# Side-chain replacements in a minibinder against a Nocardiopsis DUF255 protein

The target is a DUF255 domain-containing protein from Nocardiopsis.

Target sequence: MAWDRGQDDAQYEAARLLEQLHHPWWWVLWGPGSRRFFAFHLGPHHVAPLSAATPHQLDEQIRATGREAQPHRGQ

Starting binder sequence: HSEKEKLRNALDLLKGLQEAFGGSPEERREFHEKIFPEKDFQKFVKAIEKGDKKEAAKIIKRVAERVLKVSKKEGKEIDKKILKKALKFVEN

Predicted structure:
């Protein structure tokens, strides 16, 4: 049932799912003021924090970061 | 030994505090509204980008204190092990 501003519940859930999808390498947060998602890298190499307006865009950035961190083989 | 390792430990502590508070959508919303608001995690982003461990430690302390305050106000039990780790990180 969606009787309130479901985008905030949906956005917090999207952040959780995206974090779970990339576990254990990323911590994903929703910024309710900016209306953006943020991602902090938790892995063994340094990566600057990311942000995007949608979970799809952030997912693309996370995947692009992983490809650059593994220059030989993308799998 | 490296500053990158210390900043990663800071991230692990903040994530641990969020997990200790709870993982449901409602708990994540409350965490980011009352405990680690967007203003603070944007400051944390800047601290990470600058390698500013002191600013990162200051933010961790603030978050840990708010976890205590909010959880006490709501009657919510929090694993004190992660709170101890966060406060010990600030000391160092």
């Amino acid at each position: 049932m969606a009787w309130d501003r479901g985008q905030d519940d949906a956005q917090y859930e999207a952040a959780r799912l995206l974090e779970q999808l990339h576990h254990p390498w990323w911590w994903v947060l929703w910024g309710p003021g900016s209306r953006r998602f943020f991602a902090f890298h938790l892995g063994p190499h340094h990566v600057a924090p990311l942000s995007a307006a949608t979970p799809h865009q952030l997912d693309e950035q996370i995947r692009a970061t992983g490809r650059e961190a593994q220059p030989h083989r993308g799998q | 030994h490296s500053e990158k390792e210390k900043l990663r430990n800071a991230l692990d502590l903040l994530k641990g505090l969020q997990e200790a508070f709870g993982g449901s959508p409602e708990e994540r919303r409350e965490f980011h509204e009352k405990i680690f608001p967007e203003k603070d995690f944007q400051k944390f982003v800047k601290a990470i980008e600058k390698g500013d461990k002191k600013e990162a430690a200051k933010i961790i302390k603030r978050v840990a204190e708010r976890v205590l305050k909010v959880s006490k106000k709501e009657g919510k039990e929090i694993d004190k092990k992660i709170l101890k780790k966060a406060l010990k990180f600030v000391e160092n």

All structures and effects on binding described here are computed predictions, not measurements.

## Step 1: Glu38Arg

Binder Glu38, in helix 3, lies against target Gly31 and Gly33 and hydrogen-bonds to the backbone of Gly33 and Ser34 and to the Ser34 side chain. Replacing it with arginine is predicted to be severely damaging, so the starting design remains the parent, the design on which the next step builds.

The model cannot place this variant on the target with confidence. A carboxylate can accept hydrogen bonds from backbone amides and a serine hydroxyl, whereas arginine is a longer, positively charged donor that probably cannot fit this loop.

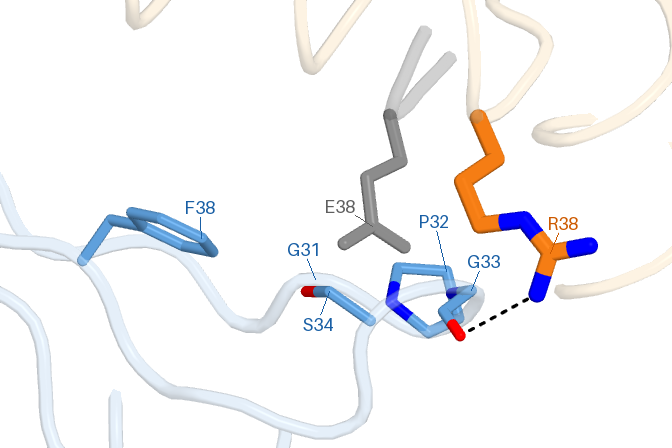
Glu38Arg, with the old side chain in gray, the new one in orange, and target Gly31, Pro32, Gly33, Ser34 and Phe38 in blue. Throughout, dashed lines are the polar contacts of just the one model drawn; the text goes by what most predictions agree on, which may be fewer bonds.

## Step 2: Gly23Phe

Gly23 sits in the binder loop between helices 1 and 2 and has no lasting contact with the target. With phenylalanine here, the design is more likely to bind, by the model, and it becomes the parent.

The ring finds no steady partner either. Elsewhere, binder Arg28 gains a hydrogen bond to the backbone of target Val28, and binder His32 meets target Trp27. A less flexible loop may shift helix 2, but no direct contact explains the gain.

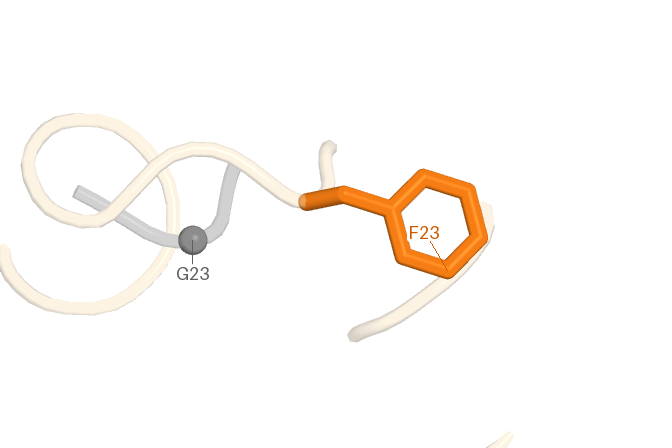
Gly23Phe, with no target residue near enough to be drawn.

## Step 3: Asp12Tyr

In binder helix 1, Asp12 makes no consistent contact with the target. Tyrosine in its place is expected to reduce affinity, and the parent is unchanged.

The new side chain rests on target Leu42 and hydrogen-bonds to its backbone, and binder His32 trades target Trp27 for target Tyr12. However, binder Gln18 loses its hydrogen bond to target Trp27, binder Pro25 leaves target Arg16, and binder Glu19 approaches the like charge of target Glu19. These costs may outweigh the local gain.

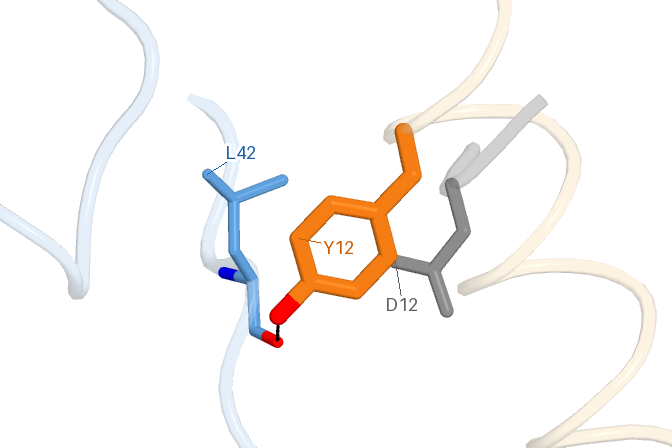
Asp12Tyr beside target Leu42.

## Step 4: Phe41Leu

Binder Phe41, in helix 3, presses against Leu29 and Phe38 on the target's strands. The change to leucine is predicted to be advantageous and joins Gly23Phe in the parent.

Leu41 keeps target Phe38 and reaches Phe40 in place of Leu29. Binder Arg8 moves from target Pro44 to Leu42, and binder His32 from target Trp27 to Tyr12. Binder Pro25 leaves target Arg16, and the two Glu19 residues draw close. Such widespread changes suggest that the smaller hydrophobic side chain lets the helices settle differently on the strands.

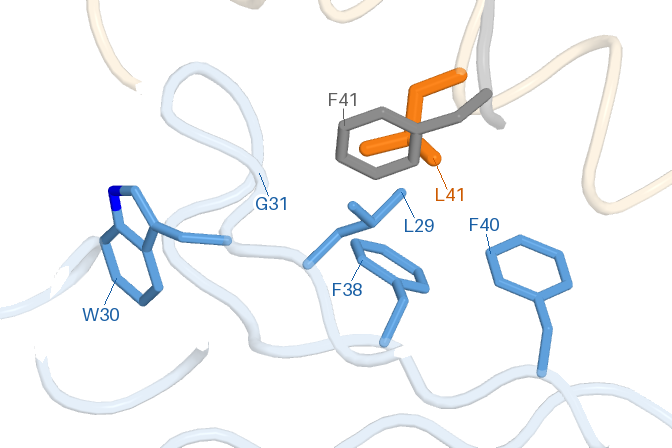
Phe41Leu among target Leu29, Trp30, Gly31, Phe38 and Phe40.

## Step 5: Asp12Tyr

In the parent that now carries Leu41, binder Asp12 only grazes target Leu42. This time tyrosine is expected to enhance affinity, and it is carried forward.

As before, it lies on target Leu42 and hydrogen-bonds to its backbone, while binder Arg8 returns from Leu42 to target Pro44. The parents in steps 3 and 5 differ only at position 41, so the value of this tyrosine depends on that residue. Several shifts that accompanied it earlier have already come with Leu41, so it plausibly adds its contacts at little further cost. A rejected replacement can be worth revisiting once the parent changes.

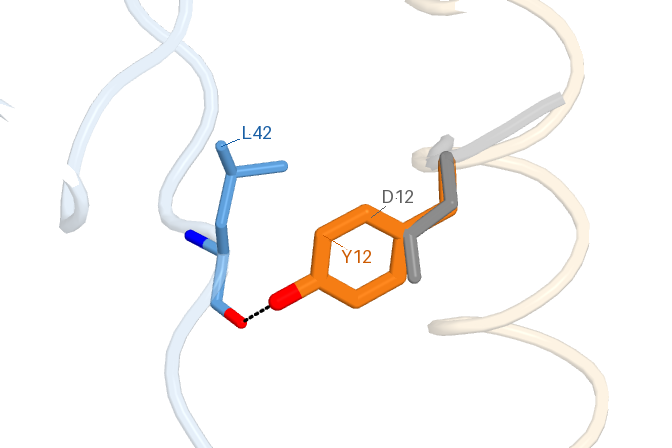
Asp12Tyr next to target Leu42.

## Step 6: Phe23Gly

Binder Phe23, which now just brushes target Arg16, is returned to glycine. By the model, the design is about as likely to bind as before, and the parent keeps Phe23.

Glycine has the same marginal contact with Arg16, and binder His32 picks up target Leu29. Whatever phenylalanine contributed in step 2 seems to matter little once Leu41 and Tyr12 are in the binder.

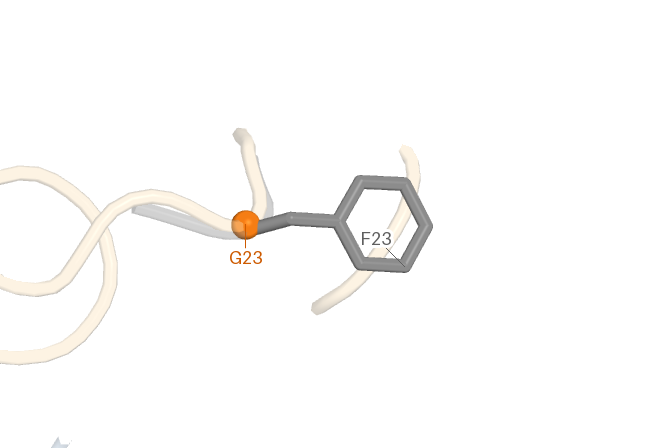
Phe23Gly, with no target residue within drawing range.

## Step 7: Ser24Asn

Ser24, the next residue in the same binder loop, has no stable partner on the target. Asparagine is predicted to be tolerated, but brings no clear gain and is not kept.

It does not engage the target either. Exchanging one small polar residue for another off the binding surface probably changes little.

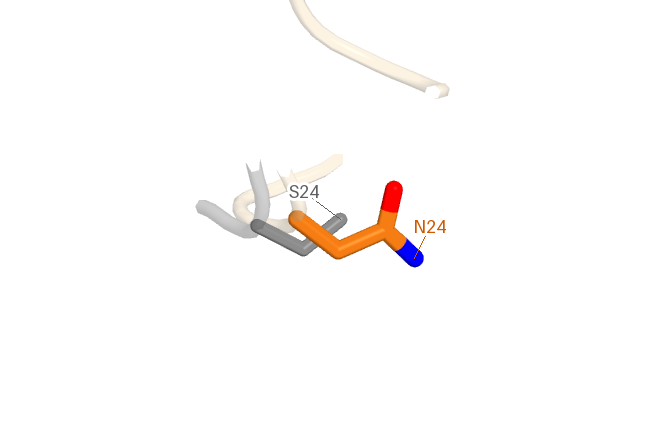
Ser24Asn, with no target residue close enough to appear.

## Step 8: Gly75Lys

Gly75 lies in a later binder loop and makes no sustained contact with the target. Lysine here is expected to leave affinity essentially unchanged, so the parent retains glycine.

The lysine finds no target partner, although binder His32 again picks up target Leu29. The loop appears able to accommodate a long, charged side chain.

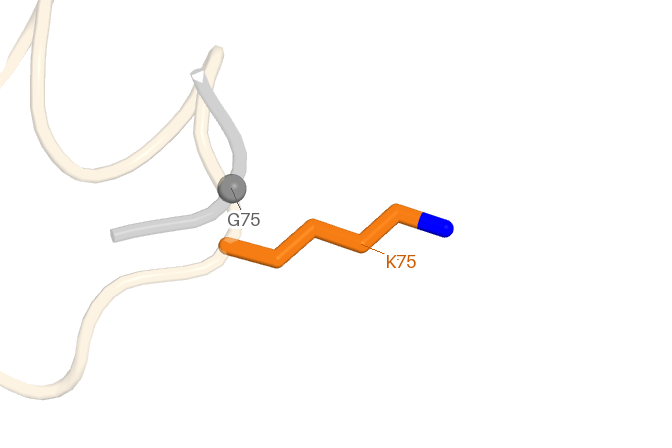
Gly75Lys, with no target residue near enough to show.

## Step 9: Glu33Arg

Binder Glu33, in helix 2, has no regular contact with the target. Reversing its charge with arginine makes the design less likely to bind, by the model, and the replacement is dropped.

Arg33 forms no steady contact either, so the contacts do not explain the loss. Longer-range electrostatics or an effect within the binder could be responsible.

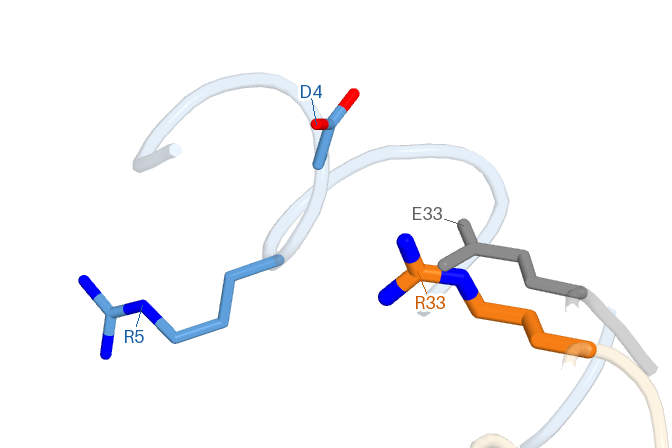
Glu33Arg with target Asp4 and Arg5.

## Step 10: Leu11Arg

Leu11, in binder helix 1, nestles against target Phe40 and Leu42. Arginine at this position is predicted to be damaging, and leucine stays.

Arg11 still touches target Phe40 and adds a hydrogen bond to the backbone of His41, but it gives up Leu42. Binder His32 also loses target Pro32. The hydrogen bond probably cannot repay the cost of putting a charge into a hydrophobic patch.

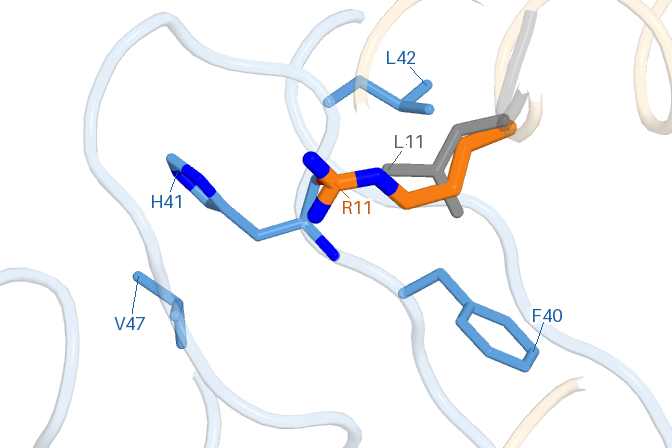
Leu11Arg among target Phe40, His41, Leu42 and Val47.

## Step 11: Glu49Leu

Binder Glu49, in helix 3, leans on target Pro49. A leucine here is expected to reduce affinity and is not adopted.

Leu49 touches both Ala48 and Pro49 of the target, while binder His32 exchanges target Pro32 for Leu29. The added local packing offers no obvious reason for the loss. This position may be exposed enough to water that a polar side chain suits it better.

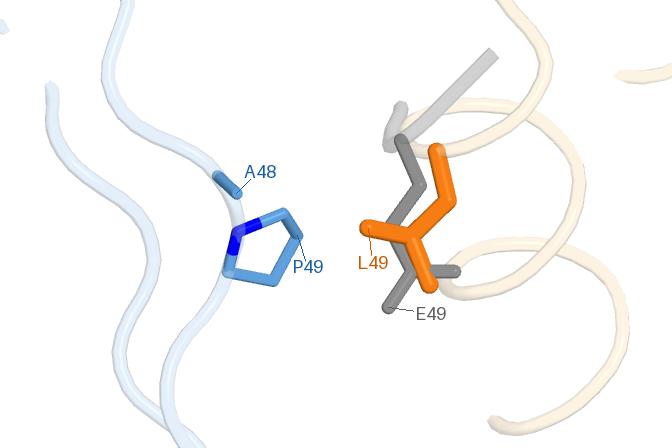
Glu49Leu beside target Ala48 and Pro49.

## Step 12: Leu14Val

Leu14, in binder helix 1, lies against target Trp27. The valine variant is less likely to bind, by the model, so the parent stands.

Val14 still reaches Trp27, binder Phe44 now touches that residue too, and binder His32 gains target Leu29. Valine is shorter and less favorable in a helix, so it may support the tryptophan less snugly even though the contact survives.

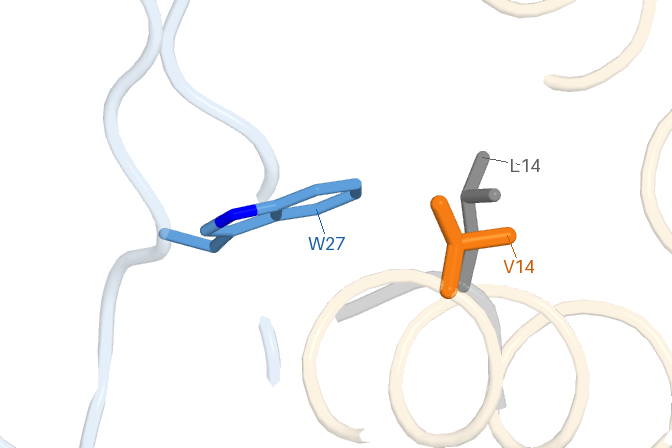
Leu14Val next to target Trp27.

## Step 13: Ile48Leu

Binder Ile48, in helix 3, contacts target Phe40 and Pro49, and its backbone hydrogen-bonds to target His46. The switch to its isomer leucine is predicted to be highly damaging and is discarded.

Leu48 keeps both packing partners, but the hydrogen bond disappears and binder Glu49 comes away from target Pro49. Binder His32 gains target Leu29. Moving the side chain's branch point probably alters how this end of helix 3 sits on the target loop, which suggests that shape matters here as well as hydrophobicity.

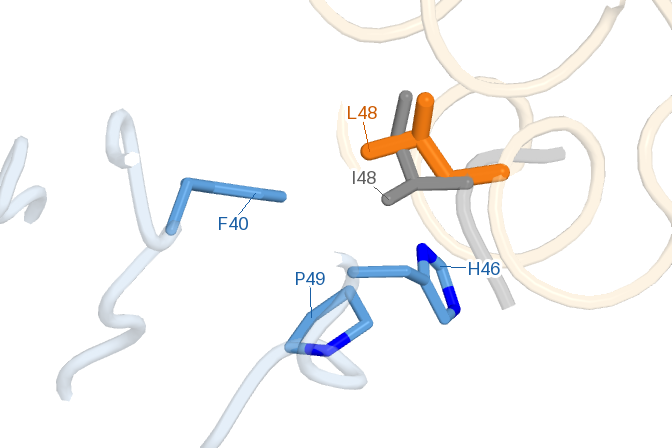
Ile48Leu with target Phe40, His46 and Pro49.

## Step 14: His32Phe

In the parent, His32 of binder helix 2 touches target Tyr12 and Pro32. Phenylalanine is expected to reduce affinity sharply, and histidine is retained.

Phe32 keeps target Tyr12 but meets Leu29 instead of Pro32. Binder Pro25 loses target Asp9, and binder Arg8 loses both its hydrogen bond to the backbone of target Leu42 and its packing against Gly43. The larger, nonpolar ring may tilt the binder enough to loosen distant contacts.

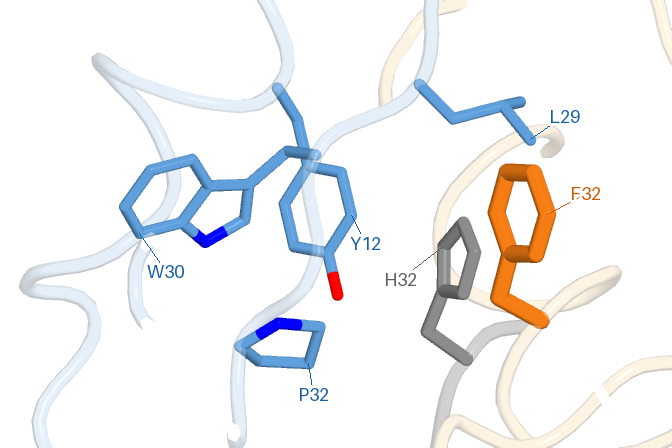
His32Phe among target Tyr12, Leu29, Trp30 and Pro32.

## Step 15: Phe36His

Phe36, in the binder loop between helices 2 and 3, makes only glancing contact with target Leu29. With histidine there, the design is far less likely to bind, by the model, and it is set aside.

No reliable bound arrangement emerges, and so light a contact hardly accounts for so large an effect. Phe36 may instead brace the binder's own helices, a hydrophobic role that histidine would fill poorly.

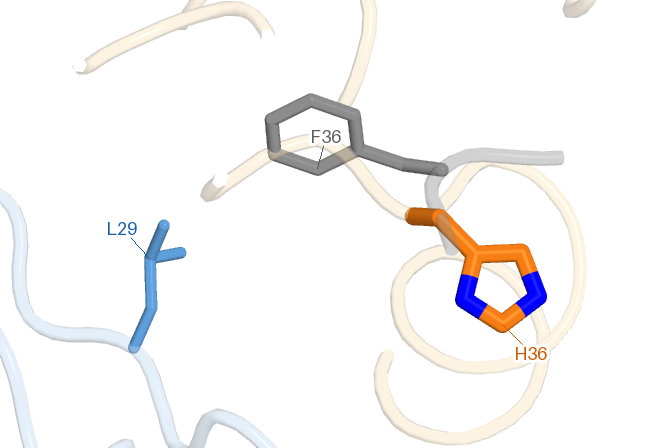
Phe36His beside target Leu29.

## Step 16: Arg8Ala

Binder Arg8, in helix 1, hydrogen-bonds to the backbone of target Leu42 and Gly43 and lies along Gly43 and Pro44. Trimming it to alanine is predicted to be damaging, so arginine remains.

Ala8 scarcely reaches Leu42 and Gly43, and binder His32 loses target Pro32. The likely cause is that a methyl group offers neither the length nor the hydrogen-bond donors to hold this loop's backbone carbonyls.

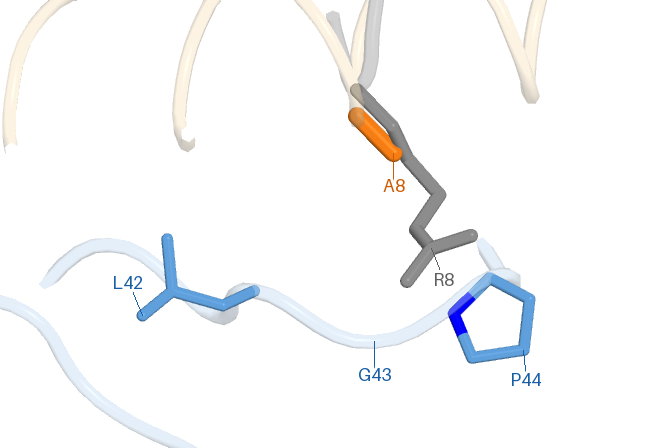
Arg8Ala with target Leu42, Gly43 and Pro44.

## Step 17: Lys15His

Lys15, in binder helix 1, stretches across target Trp27 and Leu42. Histidine is expected to reduce affinity greatly and is not carried forward.

His15 keeps both contacts and hydrogen-bonds to target Glu19, and binder Arg28 gains a hydrogen bond to the backbone of target Val28. Binder Arg8, however, loses its hydrogen bonds to target Leu42 and Gly43, along with its packing on Gly43. A rigid ring in place of a flexible, positive chain may displace helix 1 from that loop.

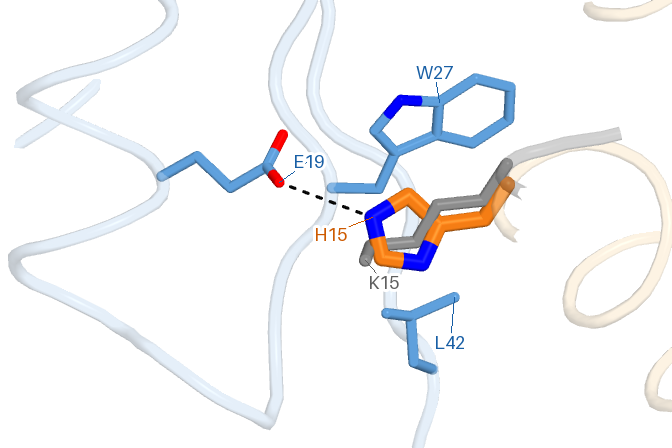
Lys15His among target Glu19, Trp27 and Leu42.

## The final design: Asp12Tyr + Gly23Phe + Phe41Leu

The best design is the parent established in step 5, carrying Asp12Tyr + Gly23Phe + Phe41Leu. By the model, it is far more likely to bind than the starting design, and its interface is predicted with confidence.

Final binder sequence: HSEKEKLRNALYLLKGLQEAFGFSPEERREFHEKIFPEKDLQKFVKAIEKGDKKEAAKIIKRVAERVLKVSKKEGKEIDKKILKKALKFVEN

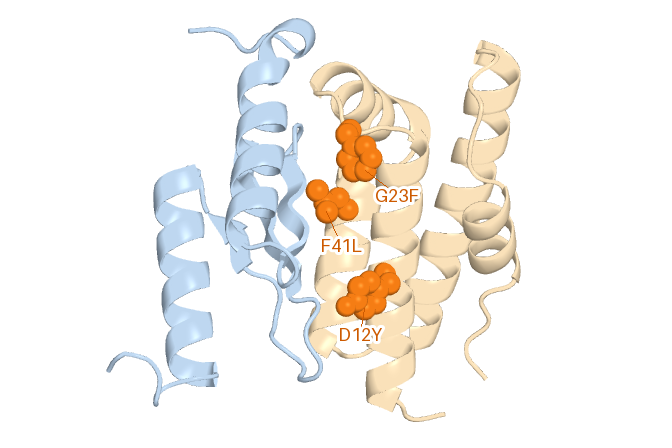
The whole final complex, with the target in pale blue, the binder in pale orange, and the side chains that differ from the start as orange spheres.

## What this target wants from a binder

The predictions favor a closely fitted hydrophobic face over target Trp27, Phe38, Phe40, Leu42 and Pro49. Binder Leu11, Leu14, Leu41 and Ile48 supply it, together with Phe44 and Val45, which were not varied. Shape counts: leucine is preferred to phenylalanine at 41 and to valine at 14, and isoleucine is strongly preferred to leucine at 48. The long, flexible binder Lys15 also covers this surface and is strongly favored over histidine.

Around that face, the model favors side chains that hydrogen-bond to the backbone of the target's loops. Binder Glu38 serves target Gly33 and Ser34, and binder Arg8 serves target Leu42 and Gly43. Binder Tyr12 adds a bond to target Leu42, but is favored only in the design that carries Leu41. On helix 2, binder His32 is best kept against target Tyr12 and Pro32, while binder Arg29 forms a salt bridge with target Asp9 whose importance is untested.

The predictions argue against arginine at binder positions 11, 33 and 38, alanine at 8, phenylalanine at 32, leucine at 49, and histidine in place of Phe36, even though that residue hardly meets the target. Binder loop positions 23, 24 and 75 tolerate the replacements tried in the final design. A new local contact does not by itself predict better binding, so each replacement is best judged across the whole interface and in its current parent.